The site on this bacterial pyridoxamine 5'-phosphate oxidase family protein mixes two kinds of chemistry. Exposed aliphatic side chains lie beside a run of carboxylates, so a binder has to cover a greasy surface without stripping water from charged groups and leaving them unpaired.

Target sequence: MNQKEIMQKIDYVIENSEVGILTTVDTEGNPHTRWMTPTTLERRHGFLYCVTSTKFNKISHIKHNPIVEWMVQTKALDEVVTIQGKMNIVDAPTIKSELLEKIADRLQVFWKLNDDISTLIVLETIIQEVTFFLPMTGKKETVVFA

Starting design, a helical minibinder of 84 residues: SNIDFSKLTEAEKEEIADRLIQIARLVVEVLAGAPLEDQIYQRRRMLKIVRRFARGSGSKKLRKEERAHKRVVRRVVRKYRAQQ

The predicted pose of the binder on its target:
Amino acid sequence: MNQKEIMQKIDYVIENSEVGILTTVDTEGNPHTRWMTPTTLERRHGFLYCVTSTKFNKISHIKHNPIVEWMVQTKALDEVVTIQGKMNIVDAPTIKSELLEKIADRLQVFWKLNDDISTLIVLETIIQEVTFFLPMTGKKETVVFA
Amino acid sequence: SNIDFSKLTEAEKEEIADRLIQIARLVVEVLAGAPLEDQIYQRRRMLKIVRRFARGSGSKKLRKEERAHKRVVRRVVRKYRAQQ
């Protein structure tokens, strides 16, 4: 599977998921994991995006150590992607607008965001490596983005 | 987007309308300082979403927001053309 094909697979798994799982590393090297809703943007290949509020308490962890890992799975739990990359905070109006557009177009994602989107923070993950996993067969494939 | 409005209650339609209006108005604020050409492109895309939801839900609120958003798009287009 090449980079274009794995990005299409990521998009499919996200579209068919309830929630993603994000792991960050604190300033002491300890991992922290929580539910978050990731998405892709049509014209921004090699990136994963999510929105959160200014109350996201892991901003300092990301600034200290930007290495993160995502896991996303279909509702049926039959396809899983694990994504490793570097996360940063994005303050670009056009990216914010693209994300708000996608949130508006997808009812399910809209219902799971916090109620106060006026304090919106955009988190961008620069994808470094993706592992695709089929639990029912044990098939696993890894694609490096470098 | 594959929303089936026929399966939504009136309360659910109302909540969707309120949240979409909130998002549409935030897009207006977020894009205010962006280059006019980017504003035109992205505001037209949001207008298309508001219009689709207004028509699918039958919401008067969303039809009002659609009209307001159209006016914003027209104003930005006029401003862009005046600068050319």
């Amino acid at each position: 599977m090449n980079q274009k094909e794995i990005m299409q697979k990521i998009d499919y798994v996200i579209e068919n998921s309830e929630v993603g799982i994000l792991t960050t590393v604190d300033t002491e090297g300890n991992p922290h994991t929580r539910w978050m809703t990731p998405t892709t943007l049509e014209r921004r290949h090699g990136f994963l995006y999510c929105v959160t509020s200014t109350k996201f308490n892991k901003i300092s962890h990301i600034k200290h150590n930007p290495i993160v890992e995502w896991m996303v799975q279909t509702k049926a739990l039959d396809e899983v992607v694990t994504i490793q990359g570097k996360m940063n905070i994005v303050d670009a109006p056009t990216i914010k607008s693209e994300l708000l557009e996608k949130i508006a177009d997808r009812l399910q994602v809209f219902w799971k965001l916090n109620d106060d989107i006026s304090t919106l923070i955009v988190l961008e993950t620069i994808i470094q490596e993706v592992t695709f996993f089929l639990p029912m067969t044990g098939k696993k494939e890894t694609v490096v983005f470098a | 987007s594959n929303i089936d409005f026929s399966k939504l209650t009136e309360a659910e339609k109302e909540e969707i309308a309120d949240r979409l209006i909130q998002i549409a108005r935030l897009v207006v604020e977020v894009l205010a300082g962006a280059p006019l050409e980017d504003q035109i492109y992205q505001r037209r895309r949001m207008l298309k979403i508001v219009r689709r939801f207004a028509r699918g839900s039958g919401s008067k609120k969303l039809r009002k927001e659609e009209r307001a958003h159209k006016r914003v798009v027209r104003r930005v287009v006029r401003k862009y053309r005046a600068q050319q």

None of these binders has been made or assayed, and all structures and outcomes are computed.

In the starting model, the binder's first helix lies against target Leu100, Ala104 and Ile117, while its second helix follows target Glu98, Glu101 and Asp105. Each step alters the parent, meaning the best design so far, and is compared with it. All substitutions are in the binder.

## Step 1: Tyr41→Trp

Tyr41, on the second helix, has no lasting contact with the target. With tryptophan there, the design ranks lower, and the parent stays. The indole rests against target Arg43, so the design gains a contact yet loses ground, for no evident reason.

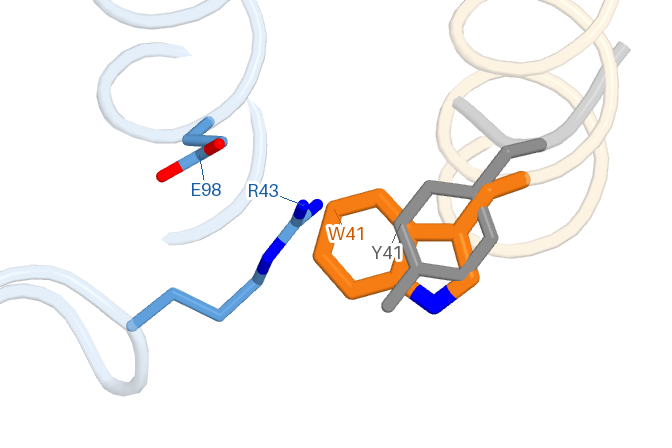
Tyr41→Trp, with the old side chain in gray, the new one in orange, and target Arg43 and Glu98 in blue. Dashes in these pictures mark polar contacts in a single prediction; the discussion ignores those that don't recur across predictions.

## Step 2: Ile49→Leu

Ile49, further along the second helix, sits against target Glu101 and Ala104. Predicted affinity is higher with leucine, and this variant becomes the parent. Leu49 only grazes those residues and target Asp105. The gain may owe more to leucine's greater preference for helices than to packing.

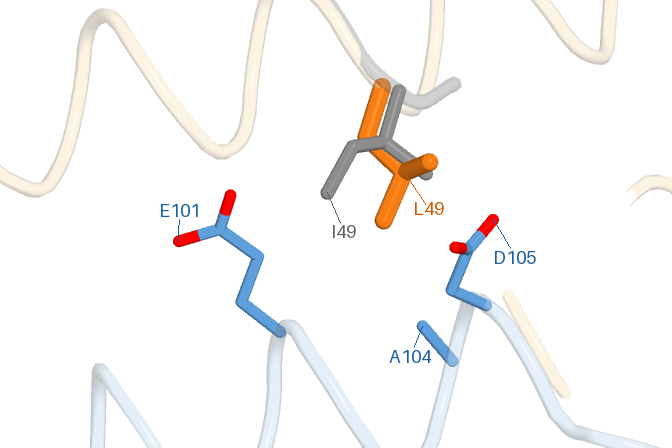
Ile49→Leu beside target Glu101, Ala104 and Asp105.

## Step 3: Glu12→Asp and Gln42→Tyr

Glu12, on the first helix, makes no consistent target contact. Gln42, on the second, leans on target Ser97 and hydrogen-bonds to Glu98. The pair outperforms the parent in silico, and both substitutions are carried forward.

Asp12 also stays off the target, while Tyr42 keeps the hydrogen bond and spreads across target Thr94, Ser97 and Glu98. A broad ring with a polar tip plausibly suits this patch, though neither substitution is tried alone.

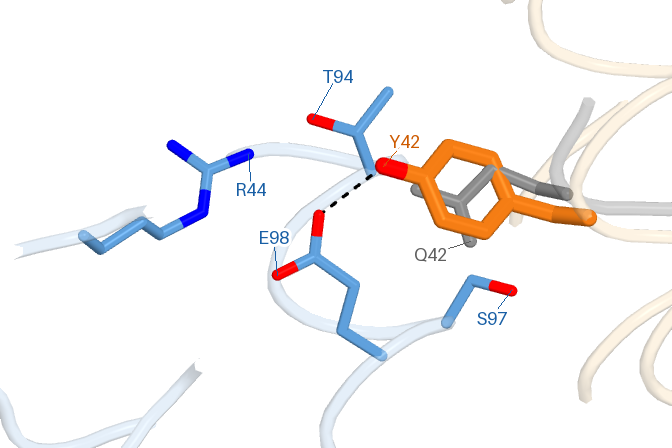
Gln42→Tyr with target Arg44, Thr94, Ser97 and Glu98.

## Step 4: Val30→Ile and Met46→Glu

Val30, on the first helix, meets target Pro93 and Lys96, and Met46, on the second, lies along target Glu101. This variant comes out far behind in the prediction and is dropped. It has no reliable modelled position on the target. Repulsion between the new carboxylate and target Glu101 is a likely cause, but crowding by the larger Ile30 cannot be excluded.

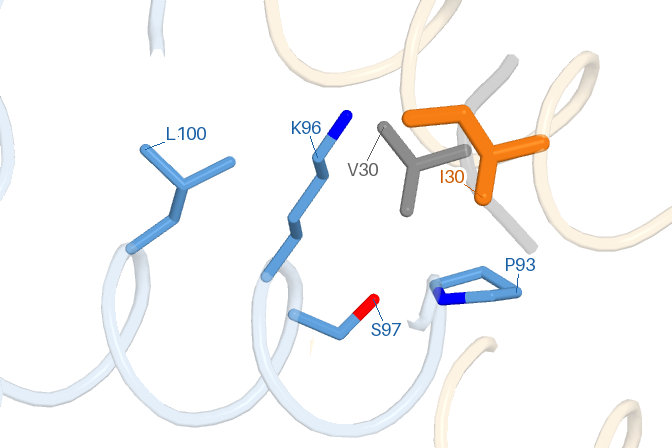
Val30→Ile near target Pro93, Lys96, Ser97 and Leu100.

## Step 5: Ile3→Met and Gln22→Ile

Ile3, in the N-terminal loop, brushes target Asp105, and Gln22, on the first helix, just reaches target Ile117. Predicted affinity is about the same, so the parent is retained. Met3 settles against target Gln108, Ile22 makes no steady contact, and binder Val30 loses its contact with target Pro93. These gains and losses may cancel.

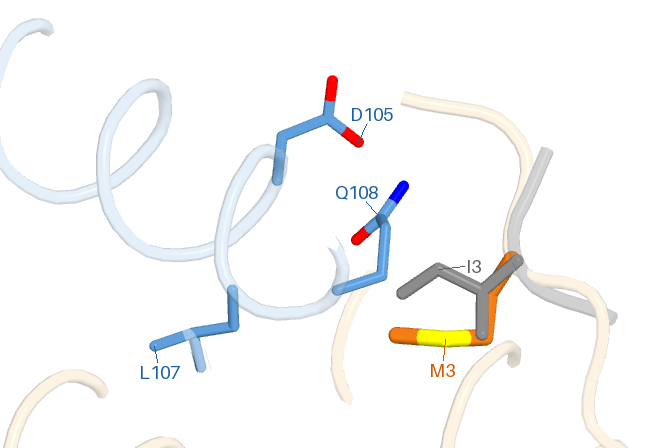
Ile3→Met with target Asp105, Leu107 and Gln108.

## Step 6: Phe53→Tyr

Phe53, on the second helix, lightly touches target Ala104 and Leu107. The tyrosine variant ranks level with the parent and is not adopted. Tyr53 hydrogen-bonds to the backbone of target Ala104 and rests on Leu107, while binder Val30 shifts from target Pro93 to Leu100. The new bond may only repay the cost of taking the hydroxyl out of water.

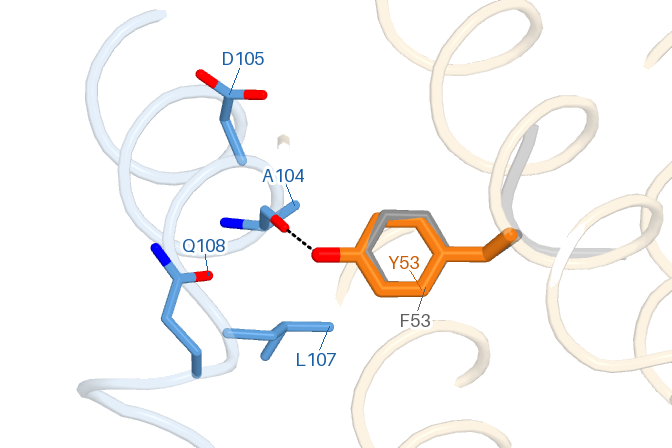
Phe53→Tyr beside target Ala104, Asp105, Leu107 and Gln108.

## Step 7: Leu20→Met and Leu49→Val

Leu20, on the first helix, skims target Ala104, and Leu49 lies against target Glu101 in the current parent. Together the substitutions come out ahead in the prediction, giving a new parent.

Met20 and Val49 each make only marginal contact with target Ala104, but binder Phe53 now sits firmly against it. Repacking between the two helices may let the ring settle, although this step alone cannot say which substitution matters.

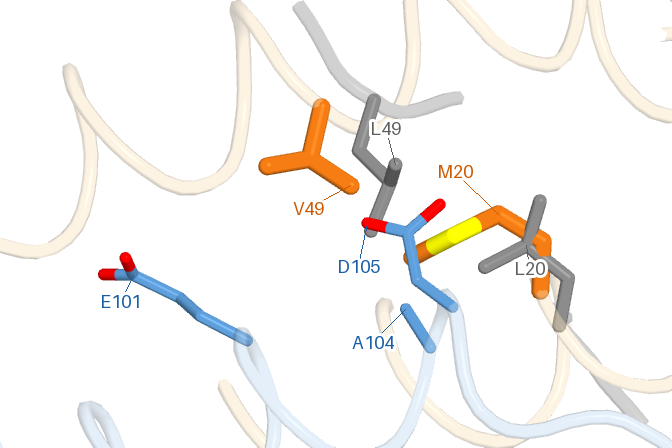
Leu20→Met and Leu49→Val near target Glu101, Ala104 and Asp105.

## Step 8: Arg45→Tyr

Arg45, on the second helix, lies along target Glu101 and forms a salt bridge with it. Predicted affinity is far lower with tyrosine, and the arginine stays. The variant cannot be placed on the target with confidence. A neutral ring cannot supply the charge pairing, which probably helps hold this helix against the acidic surface.

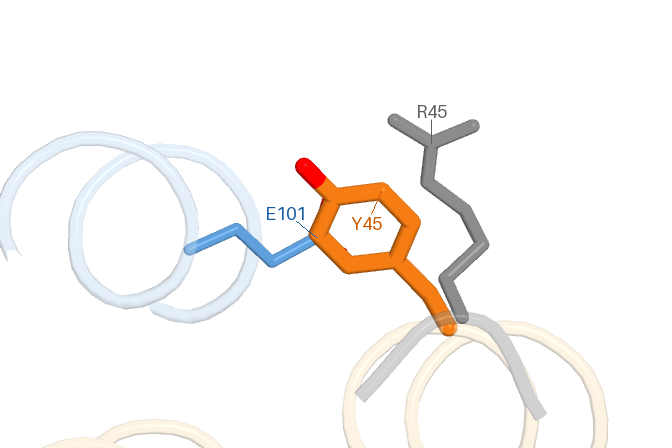
Arg45→Tyr, laid onto the parent's pose, beside target Glu101.

## Step 9: Tyr41→Ala and Phe53→Tyr

In this parent, Tyr41 grazes target Arg43, and Phe53 covers target Ala104 and Asp105. The double substitution underperforms badly in silico and is discarded, with no dependable model of the complex.

Tyr53 is neutral in step 6, so suspicion falls on Ala41, perhaps because the lost ring supports the binder's own structure. The parent has changed around position 53 since then, however, and the hydroxyl may no longer fit.

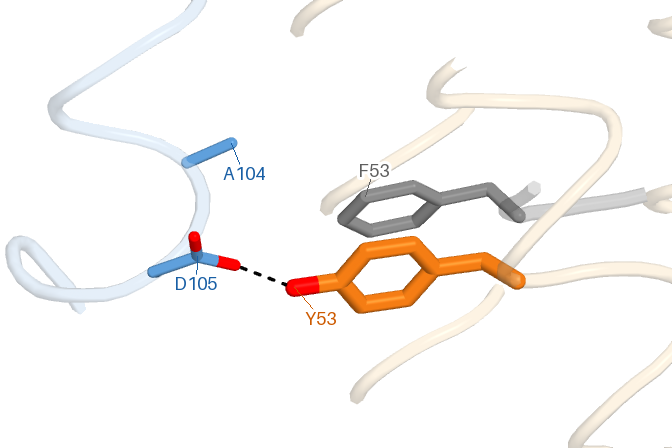
Phe53→Tyr with target Ala104 and Asp105.

## Step 10: Val49→Leu

Val49 makes only glancing contact with target Ala104. Restoring leucine leaves the ranking essentially unchanged, and valine is kept. Leu49 reaches target Glu101, while binder Leu26 loses contact with target Ser118. Since the two side chains perform alike alongside Met20, the gain in step 7 most likely comes from the methionine.

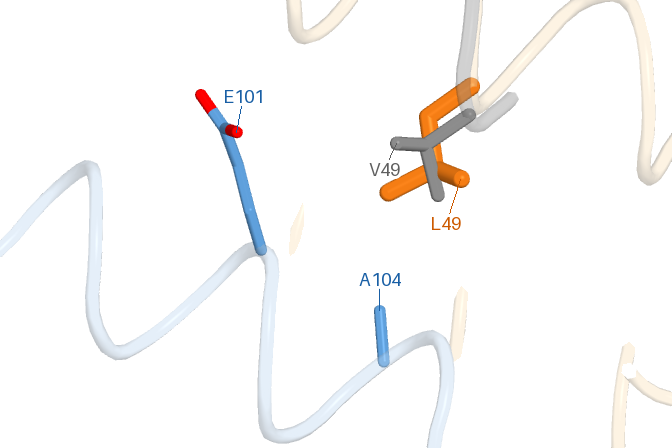
Val49→Leu beside target Glu101 and Ala104.

## Step 11: Glu15→Arg and Met46→Gln

Binder Glu15, on the first helix, has no regular partner on the target, whereas Met46 presses against target Leu100 and Glu101. The variant ranks far lower and is set aside.

Arg15 finds no partner either. Gln46 scarcely reaches target Glu101, and binder Phe53 slips from target Ala104 to Leu107. Together with step 4, this suggests that position 46 needs a nonpolar side chain, though a second substitution clouds both results.

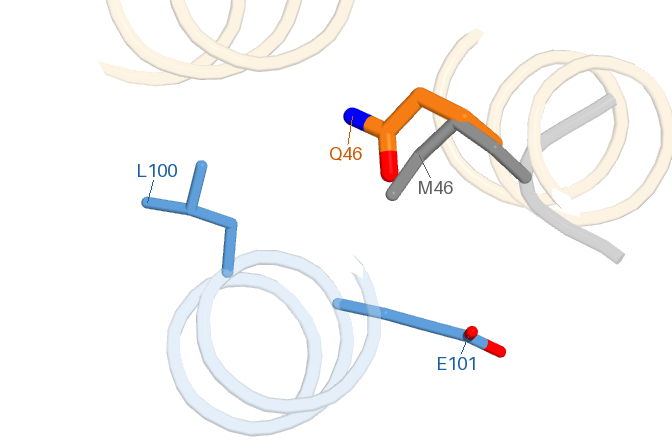
Met46→Gln with target Leu100 and Glu101.

## Step 12: Ala34→Leu and Arg45→Lys

Ala34, in the loop after the first helix, sits against target Pro93, and Arg45 pairs with target Glu101. The prediction puts this variant far behind the parent, which stands. No trustworthy binding geometry emerges. Lysine keeps the charge but lacks arginine's reach and forked hydrogen-bonding tip, and leucine may be too bulky beside the proline. Either could be responsible.

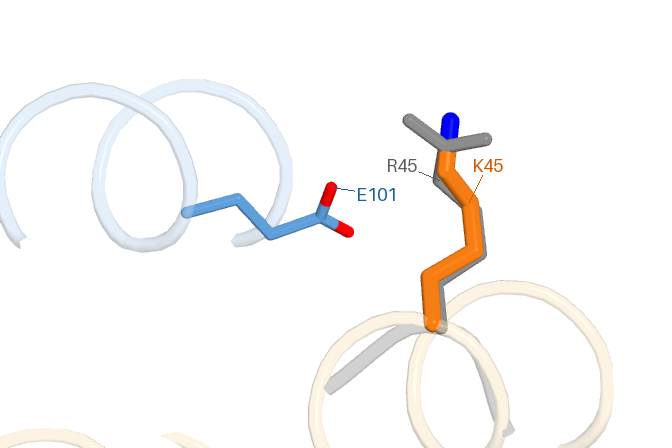
Arg45→Lys, superimposed on the parent's pose, near target Glu101.

## Step 13: Met20→Val

Met20 sits at the edge of contact with target Ala104. Valine underperforms it in silico, so methionine remains. Val20 brushes target Leu107 instead, and binder Gln22 gains contact with target Ile117. Leucine, methionine and valine all touch the target only faintly here, so methionine's advantage may lie in how its long, flexible chain fits within the binder.

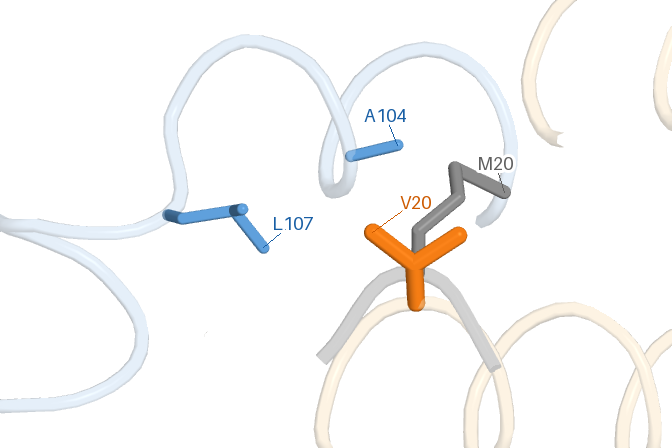
Met20→Val with target Ala104 and Leu107.

## Step 14: Ile3→Thr

Ile3 now rests on target Asp105 and Leu107, with a backbone hydrogen bond to Asp105. Threonine comes out even in the prediction, and the parent is unchanged. Thr3 keeps the backbone bond and adds a hydrogen bond to the same aspartate, but the isoleucine's packing disappears, as does the contact of binder Leu26 with target Ser118. Polar and nonpolar contacts appear to trade evenly.

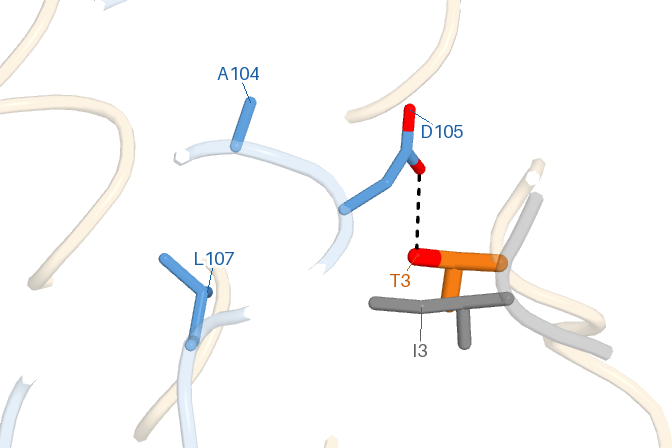
Ile3→Thr near target Ala104, Asp105 and Leu107.

## Step 15: Leu26→Phe and Val27→Tyr

On the first helix, Leu26 nestles among target Leu100, Ile117, Ser118 and Leu120, and Val27 also meets Leu100. With both aromatics in place, predicted affinity is much lower, and neither is kept.

Phe26 loses target Leu120, Tyr27 adds target Ser97, and binder Phe53 gains target Leu107. One or both rings may be too large to seat the helix closely on this aliphatic patch.

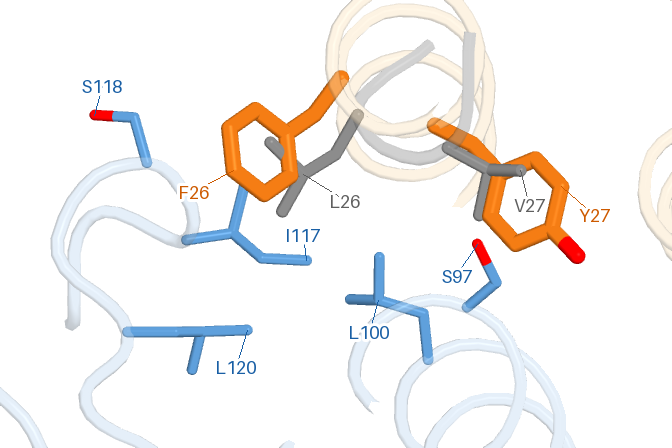
Leu26→Phe and Val27→Tyr with target Ser97, Leu100, Ile117, Ser118 and Leu120.

## Step 16: Val49→Leu and Lys79→Glu

Val49 skims target Ala104, and Lys79, on the third helix, has no stable target contact. The pair ranks about equal to the parent and is not taken up. As in step 10, Leu49 meets target Glu101 and binder Leu26 loses target Ser118. Glu79 stays off the interface, which probably explains why the charge reversal makes little difference.

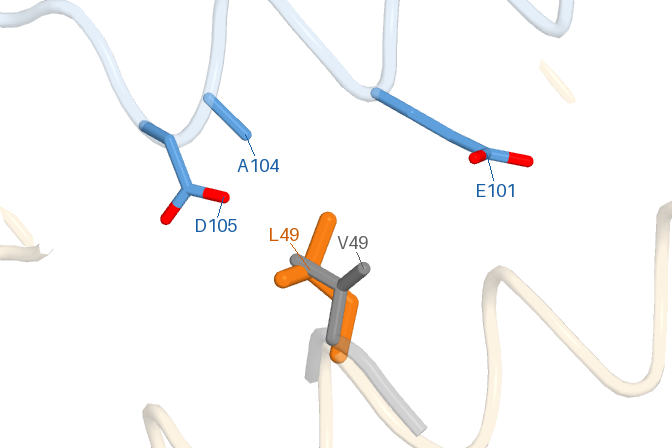
Val49→Leu beside target Glu101, Ala104 and Asp105.

## The resulting design

The best design is the parent established in step 7, which ranks far higher than the start in the prediction. It differs from the start by Glu12→Asp, Leu20→Met, Gln42→Tyr and Ile49→Val, and its interface is modelled with confidence.

Final sequence: SNIDFSKLTEADKEEIADRMIQIARLVVEVLAGAPLEDQIYYRRRMLKVVRRFARGSGSKKLRKEERAHKRVVRRVVRKYRAQQ

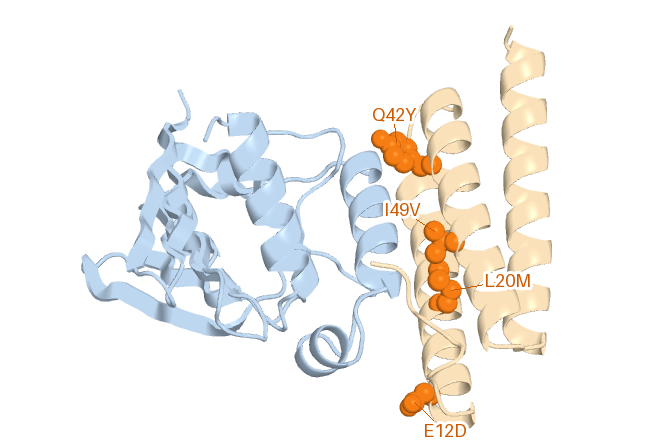
The whole final complex, with the target in pale blue, the binder in pale orange and the side chains that differ from the start as orange spheres.

## What this target wants

On the first helix, the predictions favor aliphatic side chains of modest size. Binder Ile23, Leu26 and Val27 surround target Leu100, while Val30, Leu31 and the loop residue Ala34 cover target Pro93. Methionine is preferred at binder position 20, despite little direct contact.

On the second helix, they favor charge pairing interleaved with packing. Binder Arg45 pairs with target Glu101, and Arg52, which is never varied, with target Asp105. Nonpolar Met46 and Phe53 cover the surface from target Leu100 to Asp105, and Tyr42 offers both a ring and a hydrogen bond to target Glu98. Binder position 41 does best as tyrosine, position 49 accepts leucine or valine, and position 3 tolerates some variety.

The changes to avoid, according to the predictions, are replacing Arg45, putting a polar or acidic residue at 46, and crowding 26 and 27 with aromatics, though much of that evidence comes from paired substitutions. An added contact or hydrogen bond does not by itself raise predicted affinity at this site.